# Editing a minibinder against bacterial dihydrofolate reductase

The target is a bacterial dihydrofolate reductase, the enzyme that reduces dihydrofolate to tetrahydrofolate.

Target sequence: MLILVAALAENNAIGKENDLPWYLPEDLKHFKKITSGKTVLMGRKTFESIVARLGKPLPNRTNIVITRQQNYTPGHPERSEGSRDSLPAGRQVRYVPQNDGWDSVEVYPSVEDAVKAHPDEDIYGIGGGQIFDQTICDAGRMYLTHVHQNVEGADAFFPEIKTDEWRETEREDHEGYSFVTYERA

The site spans target helix residues Pro25, Glu26, Leu28, Lys29, Lys32, Ala52, Arg53 and Leu54, and loop residues Tyr23, Lys56, Leu58, Pro59, Arg61 and Asp100. The binder is a 94-residue helical protein.

Starting binder: QKRLDEDESEEDRKRRRKYRRRFEFFYRIYYMLNQGDNQNVKEAREELEDMFENDGELQEEIKELIRLLDNGDLEKALEKVEQLVDDLEEELEQ

In silico complex, binder last:
């Protein structure tokens, strides 16, 4: 099943270039609780943003990256080096970096290809806007954080939530935000 | 219309940048610790030690965070960082 996980403002904003769209540690905690041990699916820009913040992919998750970019090789440093096997003879140590999540990264040209590679698995779509646009029609569940503010100058948005297609099944209200679970009606 | 920023002194701008830098630092520490894996905890601890050497005003808070991480008390460390970030955000918004 496709499941979407997002935080969005009242104007459906999910991102703003070079600015923090909001500060919300409880959403970071909630996101980790939902996605830990799972397969997450994201666009290239979202993946690169995560790597910029952590220095590595999301740990303890299978990281699926959707990109049509040829030769995109986000993987382990050894795998991204073209002639590694041609290293001089006599090196006593072949450094194999400790697994810091790079071995859990899979790259596909499309959401369809990724779903076909994971046929009986729940896949958690985590953004950005293009991924949400492509997946919302086929998703069966959404875990959304509604942030009780508007974001001016946003450059990415969550798609319209059609109330005849989506039913609230769970809601947790807090000061300034709400965690809401939607099921396909 | 009127520009409130034009009335701000250079000392006020330096202070605001300092608090914003602190806010962004601790928010990133929270993000790393929230992952819960050993590598992120180790890296967050190293960054806290660097900040301890460079920021005298928050040394007691940073020292307590390092102590909690060294004792394996990640949940309490997350709570302390969250409170620091909340306090810094409040300072920046006022």
């Amino acid at each position: 099943m496709l499941i979407l996980v997002a935080a969005l403002a009242e104007n459906n904003a999910i991102g703003k270039e070079n600015d923090l769209p909001w500060y919300l540690p409880e959403d970071l905690k909630h996101f980790k609780k939902i996605t830990s041990g799972k397969t997450v699916l994201m666009g290239r820009k979202t993946f690169e943003s995560i790597v910029a913040r952590l220095g590595k992919p999301l740990p303890n998750r299978t990281n699926i990256v959707i990109t049509r970019q040829q030769n995109y090789t986000p993987g382990h440093p050894e795998r991204s080096e073209g002639s590694r096997d041609s290293l001089p003879a006599g090196r006593q140590v072949r450094y194999v970096p400790q697994n810091d999540g790079w071995d859990s990264v899979e790259v596909y040209p499309s959401v369809e290809d990724a779903v076909k590679a994971h046929p009986d698995e729940d896949i958690y779509g985590i953004g950005g806007g293009q991924i949400f646009d492509q997946t919302i029609c086929d998703a069966g569940r959404m875990y959304l954080t509604h942030v009780h503010q508007n974001v001016e100058g946003a450059d990415a948005f969550f798609p319209e939530i059609k109330t005849d297609e989506w039913r609230e099944t769970e809601r947790e209200d807090h000061e300034g935000y709400s965690f809401v679970t939607y099921e396909r009606a | 219309q009127k520009r409130l920023d034009e009335d701000e002194s250079e000392e006020d701008r330096k202070r605001r940048r300092k608090y914003r830098r602190r806010f962004e630092f601790f928010y990133r520490i929270y993000y790393m610790l929230n992952q819960g894996d050993n590598q992120n905890v180790k890296e967050a601890r190293e960054e806290l030690e660097d900040m301890f050497e460079n920021d005298g005003e928050l040394q007691e808070e940073i020292k307590e965070l390092i102590r909690l991480l060294d004792n394996g008390d990640l949940e309490k460390a997350l709570e302390k960082v969250e409170q620091l970030v909340d306090d810094l955000e409040e300072e920046l918004e006022q």

Every structure and effect on binding here comes from computation, not experiment. Each trial edits the parent sequence, the best design so far, and is compared with it. Edits always refer to the binder.

## 1. Tyr30Trp and Asp86Val

With Tyr30Trp and Asp86Val in the binder, predicted affinity falls. The edits enlarge a ring in helix 1 and remove a charge from helix 4. Neither version docks reliably, so contacts cannot explain the drop. The starting design remains the parent sequence.

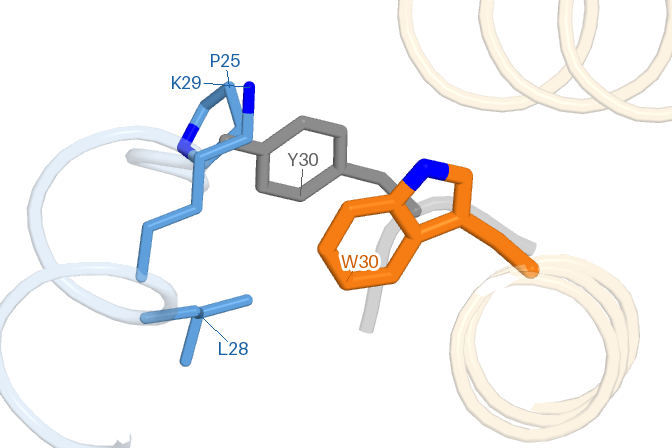
Tyr30Trp with target Pro25, Leu28 and Lys29; close-ups show old side chains in gray, new ones in orange and target residues in blue. These views use one predicted model apiece and draw its polar contacts as dashes; the description keeps to bonds found in a majority of the models.

## 2. Glu43Phe

For the Glu43Phe variant, predicted affinity declines. Swapping this helix 2 acid for an aromatic ring leaves the binder's placement uncertain, with no contacts to interpret. The edit is dropped.

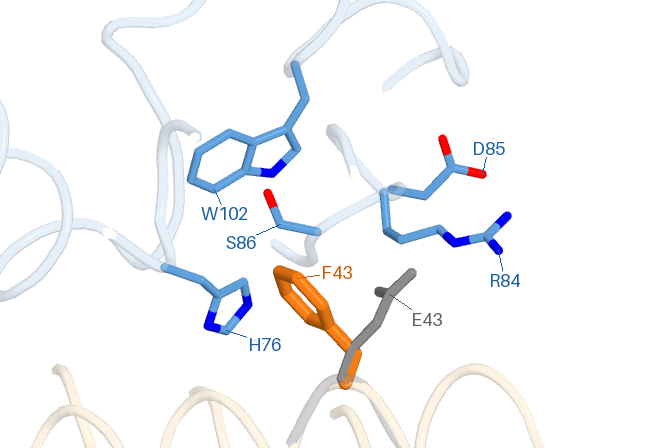
Glu43Phe with target His76, Arg84 and Trp102, the old binder overlaid on the new pose.

## 3. Tyr31Phe and Asn34Ile

The Tyr31Phe, Asn34Ile mutant should bind more avidly than the parent sequence. A well-defined complex appears, with binder Phe31 against target Leu28, Arg53 and Leu54, and binder Ile34 against target Lys29. Both edits remove polar groups from helix 1, which plausibly suits leucines and the hydrocarbon stems of basic residues. Both are kept, though their contributions cannot be separated.

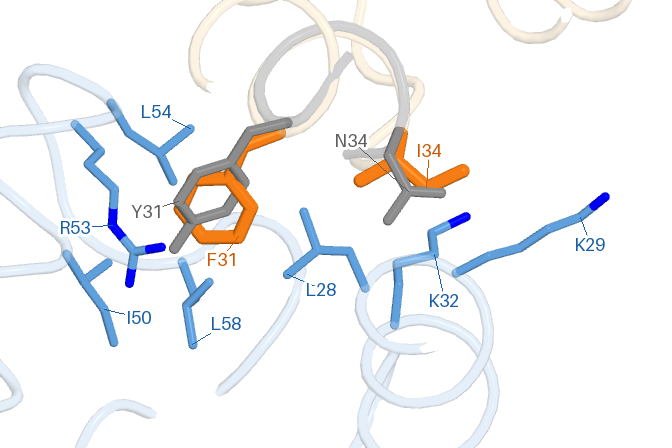
Tyr31Phe and Asn34Ile with target Leu28, Lys29, Arg53 and Leu54.

## 4. Asp37Ala and Asp86Gly

Asp37Ala with Asp86Gly registers a drop in computed affinity. In the parent sequence, loop residue Asp37 rests on target Pro59, and Asp86 in helix 4 hydrogen-bonds to target Tyr23. The variant has no dependable placement. Losing either contact could matter, as could glycine loosening the helix. Neither edit is kept.

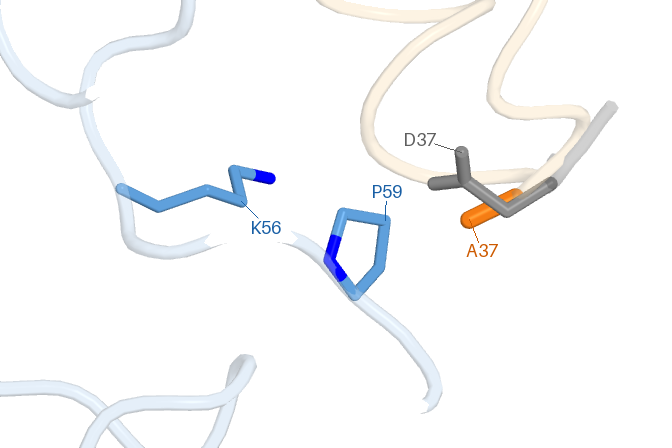
Asp37Ala with target Lys56 and Pro59.

## 5. Tyr27Lys and Phe31Leu

Following Tyr27Lys and Phe31Leu, the binder is predicted to bind more weakly. Binder Tyr27 lies against target Tyr23, Pro25 and Leu28 and hydrogen-bonds to the Leu24 backbone, while binder Phe31 covers target Leu28, Arg53 and Leu54. With both rings gone, docking becomes uncertain, perhaps through lost nonpolar packing. The parent sequence stands.

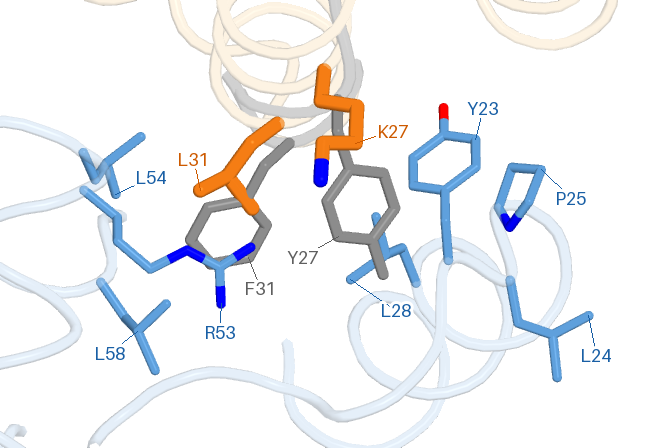
Tyr27Lys and Phe31Leu with target Tyr23, Pro25, Leu28 and Leu54.

## 6. Tyr27Thr

After Tyr27Thr, modelled binding is sharply reduced. Threonine is probably too short to reproduce tyrosine's packing and its hydrogen bond to target Leu24, and no reliable complex forms. This particular parent sequence seems to depend on those contacts, and it keeps Tyr27.

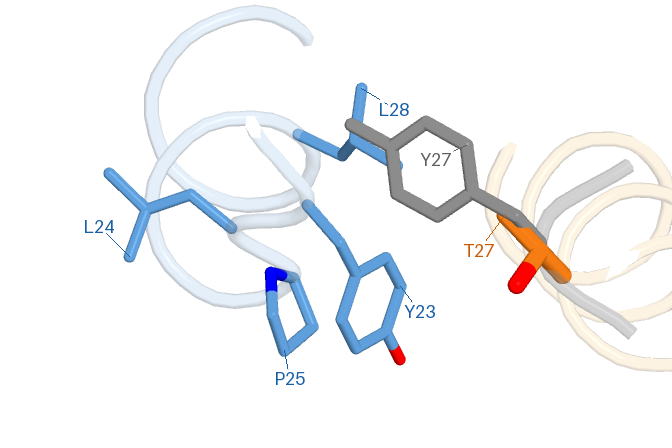
Tyr27Thr with target Tyr23, Leu24, Pro25 and Leu28.

## 7. Tyr30Ile and Glu61Asp

With Tyr30Ile and Glu61Asp in the binder, predicted affinity rises. Binder Tyr30 presses on target Pro25 and Leu28, whereas Ile30 only grazes them, but binder Ile34 gains packing against target Leu28 and Lys32. The smaller residue may let helix 1 settle differently. Position 61, in helix 3, has no persistent target contact either way. Both edits carry forward.

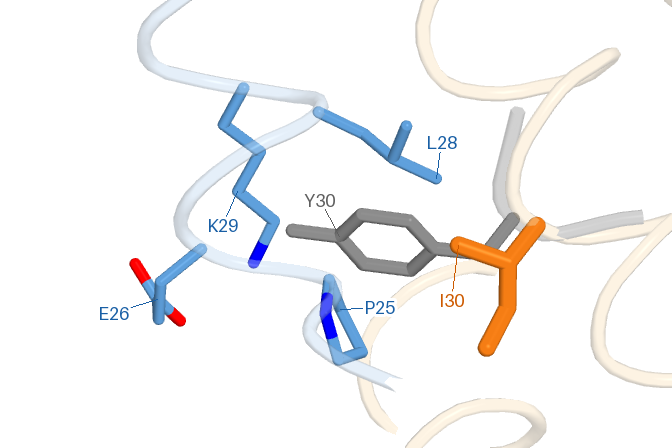
Tyr30Ile with target Pro25, Glu26, Leu28 and Lys29.

## 8. Ile34Asp, Gln35Tyr and Gln39Tyr

For the Ile34Asp, Gln35Tyr, Gln39Tyr variant, predicted affinity falls steeply. In the parent sequence, Ile34 sits against target Leu28, Lys29 and Lys32. Binder Gln35 contacts target Leu54 and Pro59 and hydrogen-bonds to Arg61, and binder Gln39 meets target Lys56 and Asp100. The variant loses its defined placement. A charge in a nonpolar contact or crowding by the tyrosines could be responsible. All are discarded.

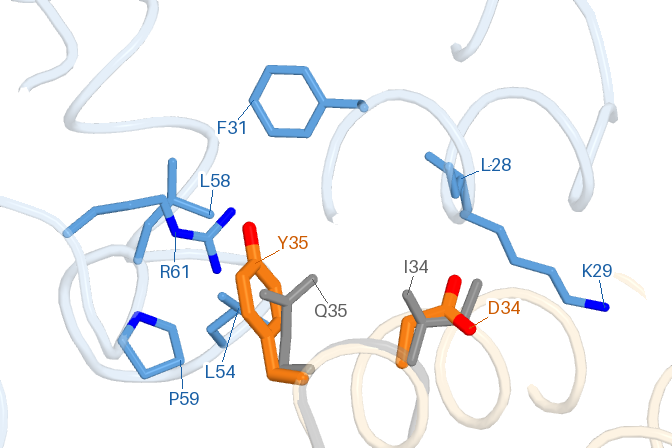
Ile34Asp and Gln35Tyr with target Leu28, Lys29, Pro59 and Arg61, the variant overlaid on the earlier pose.

## 9. Gln39Arg, Asn40Tyr and Leu78Lys

The Gln39Arg, Asn40Tyr, Leu78Lys mutant should bind far less avidly than the parent sequence. In helix 2, Tyr40 turns a glancing contact into packing on target Leu54, Lys56 and Pro59, and hydrogen-bonds to the Pro57 backbone. However, binder Arg39 only brushes the target, and Lys78 loses leucine's contact with target Lys29. The salt bridge to target Lys56 moves from binder Asp37 to Glu43. Added positive charge may suit this basic surface poorly. None is kept.

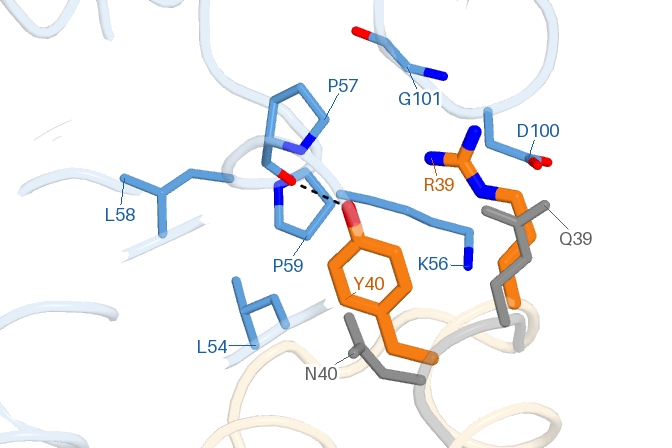
Gln39Arg and Asn40Tyr with target Leu54, Lys56, Pro59 and Asp100.

## 10. Arg28Tyr and Glu82Gln

Arg28Tyr with Glu82Gln registers a large drop in computed affinity. Binder Arg28 only skims target Ala52 and Arg53. Binder Glu82, in helix 4, rests on target Pro25 and forms a salt bridge with Lys29, despite the nearby acid Glu26. The variant docks unreliably, possibly because glutamine cannot form that bridge, although Tyr28 may also interfere. Both are rejected.

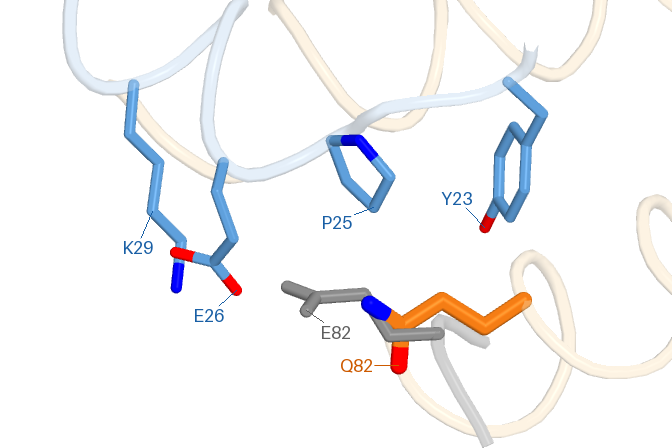
Glu82Gln with target Pro25, Glu26 and Lys29.

## 11. Gln35Asn and Asn40Arg

Following Gln35Asn and Asn40Arg, the binder is predicted to bind much more weakly. The shorter Asn35 still hydrogen-bonds to target Arg61 but no longer packs against Leu54 and Pro59. Binder Arg40 gains packing and a hydrogen bond to the target Leu54 backbone, yet brings positive charge close to target Lys56, which binder Gln39 stops packing against. Lost reach and repulsion are both plausible causes. The parent sequence stands.

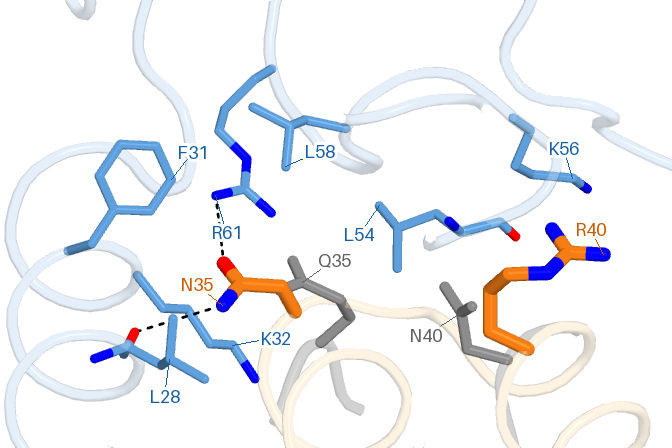
Gln35Asn and Asn40Arg with target Leu54, Lys56 and Arg61.

## 12. Glu91Leu

After Glu91Leu, modelled binding improves. Neither residue at this helix 4 position holds a target contact, so the effect is presumably indirect. Binder Ile34 gains packing on target Pro25 and trades packing on Lys32 for a backbone hydrogen bond, while binder Gln35 bonds to the target Leu28 backbone. Binder Tyr27 loses its contacts with target Leu24 and Leu28. These shifts offer no clear explanation, but the edit is kept.

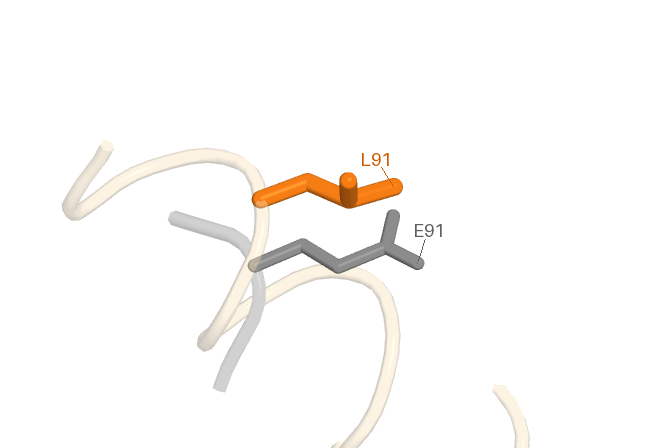
Glu91Leu, with no target residue near enough to draw.

## 13. Gln94Leu

With Gln94Leu in the binder, predicted affinity roughly holds. This terminal residue makes no lasting target contact in either form, and binder Ile34 slips off target Pro25 with little apparent cost. The parent sequence retains Gln94.

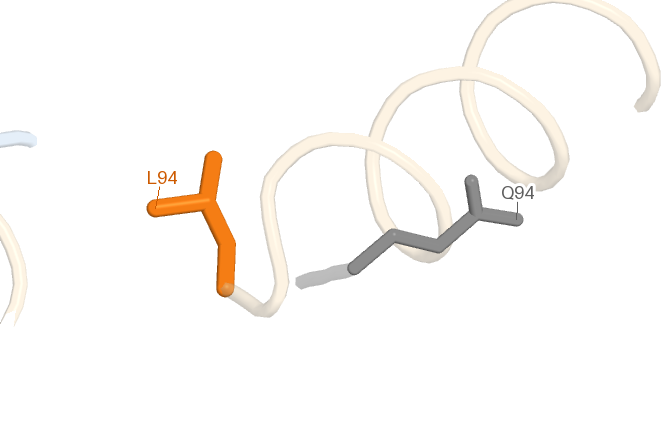
Gln94Leu, the old binder overlaid on the new pose, with no target residue near enough to draw.

## 14. Arg28Gln, Asp37Glu and Glu43Phe

For the Arg28Gln, Asp37Glu, Glu43Phe variant, predicted affinity falls heavily. In the parent sequence, Arg28 hydrogen-bonds to the target Arg53 backbone, Asp37 pairs with target Lys56 and rests on Pro59, and Glu43 grazes target Leu54. The variant has no trustworthy placement. Glu37 preserves the charge, so altered reach or either other edit may be the cause. All are dropped.

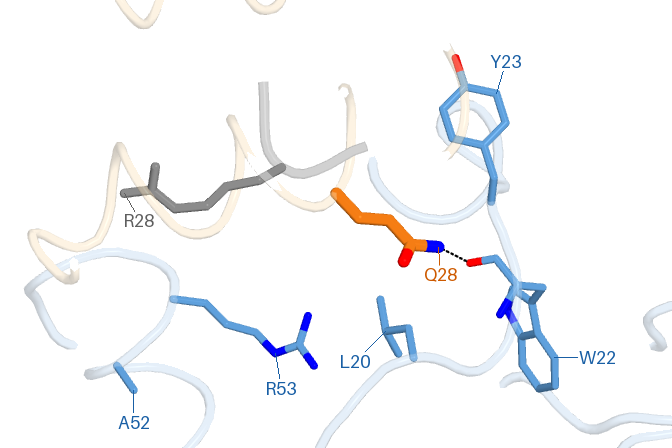
Arg28Gln with target Tyr23, Ala52 and Arg53.

## 15. Tyr27Thr, Gln35Glu and Asn40Ile

The Tyr27Thr, Gln35Glu, Asn40Ile mutant should bind more avidly than the parent sequence. Binder Glu35 forms a salt bridge with target Arg61 where glutamine made hydrogen bonds, and packs against Leu54 and Pro59. Binder Ile40 exchanges a hydrogen bond to the target Leu54 backbone for packing on Leu54, Lys56 and Pro59. Binder Thr27 keeps contact with target Tyr23 but not Leu20.

Tyr27Thr alone is very costly in trial 6. It may be tolerated here because the tyrosine has already lost its hydrogen bond, or because the accompanying edits compensate. All three are kept.

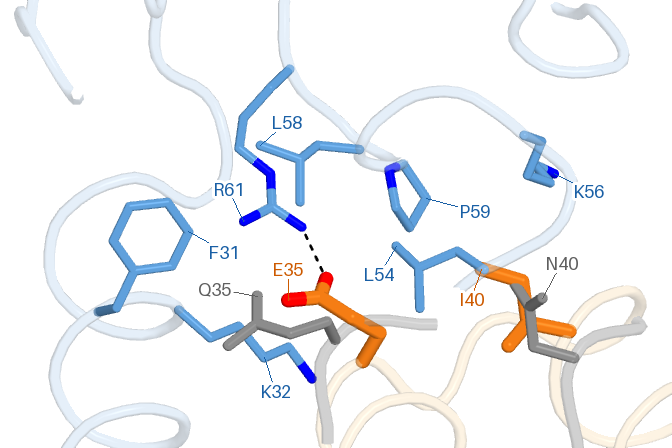
Gln35Glu and Asn40Ile with target Leu54, Lys56, Pro59 and Arg61.

## What the target wants from a binder

The trial 15 design is the best overall, with a confidently modelled interface and far better predicted binding than the start. It carries Tyr27Thr, Tyr30Ile, Tyr31Phe, Asn34Ile, Gln35Glu, Asn40Ile, Glu61Asp and Glu91Leu.

Final binder: QKRLDEDESEEDRKRRRKYRRRFEFFTRIIFMLIEGDNQIVKEAREELEDMFENDGELQEDIKELIRLLDNGDLEKALEKVEQLVDDLEELLEQ

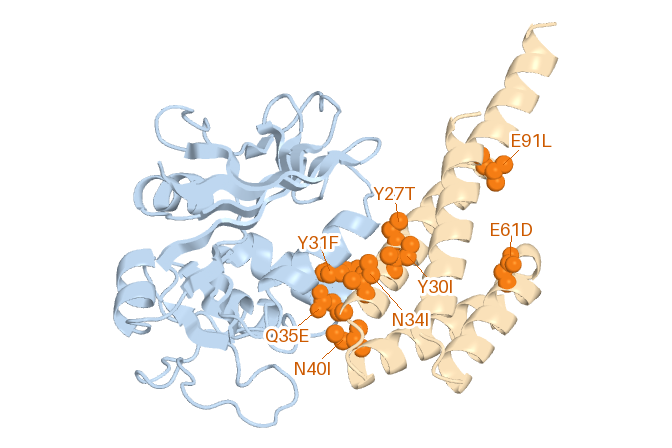
The final complex, with the target in pale blue, the binder in pale orange and side chains that differ from the start as orange spheres.

The predictions favor a nonpolar center: binder Phe31 on target Leu28, Arg53 and Leu54, binder Ile34 on target Pro25, Leu28 and Lys29, and binder Ile40 on target Leu54, Lys56 and Pro59. Binder Phe23, Thr27, Ile30 and Val85 gather around target Tyr23, and binder Leu78 lies against target Lys29. Leu91 is favored without contacting the target.

Around this center they favor acids facing the target's basic residues: Glu35 to Arg61, Asp37 to Lys56 and Glu82 to Lys29. Binder Arg28 and Gln39 add hydrogen bonds to the target's Arg53 backbone and Lys56, respectively.

They disfavor variants that put positive charge near target Lys56 or Lys29, remove the paired acids, charge binder position 34 or shorten position 35. Most of this evidence comes from combined edits, and position 27 shows that an edit's predicted effect can depend on the rest of the design.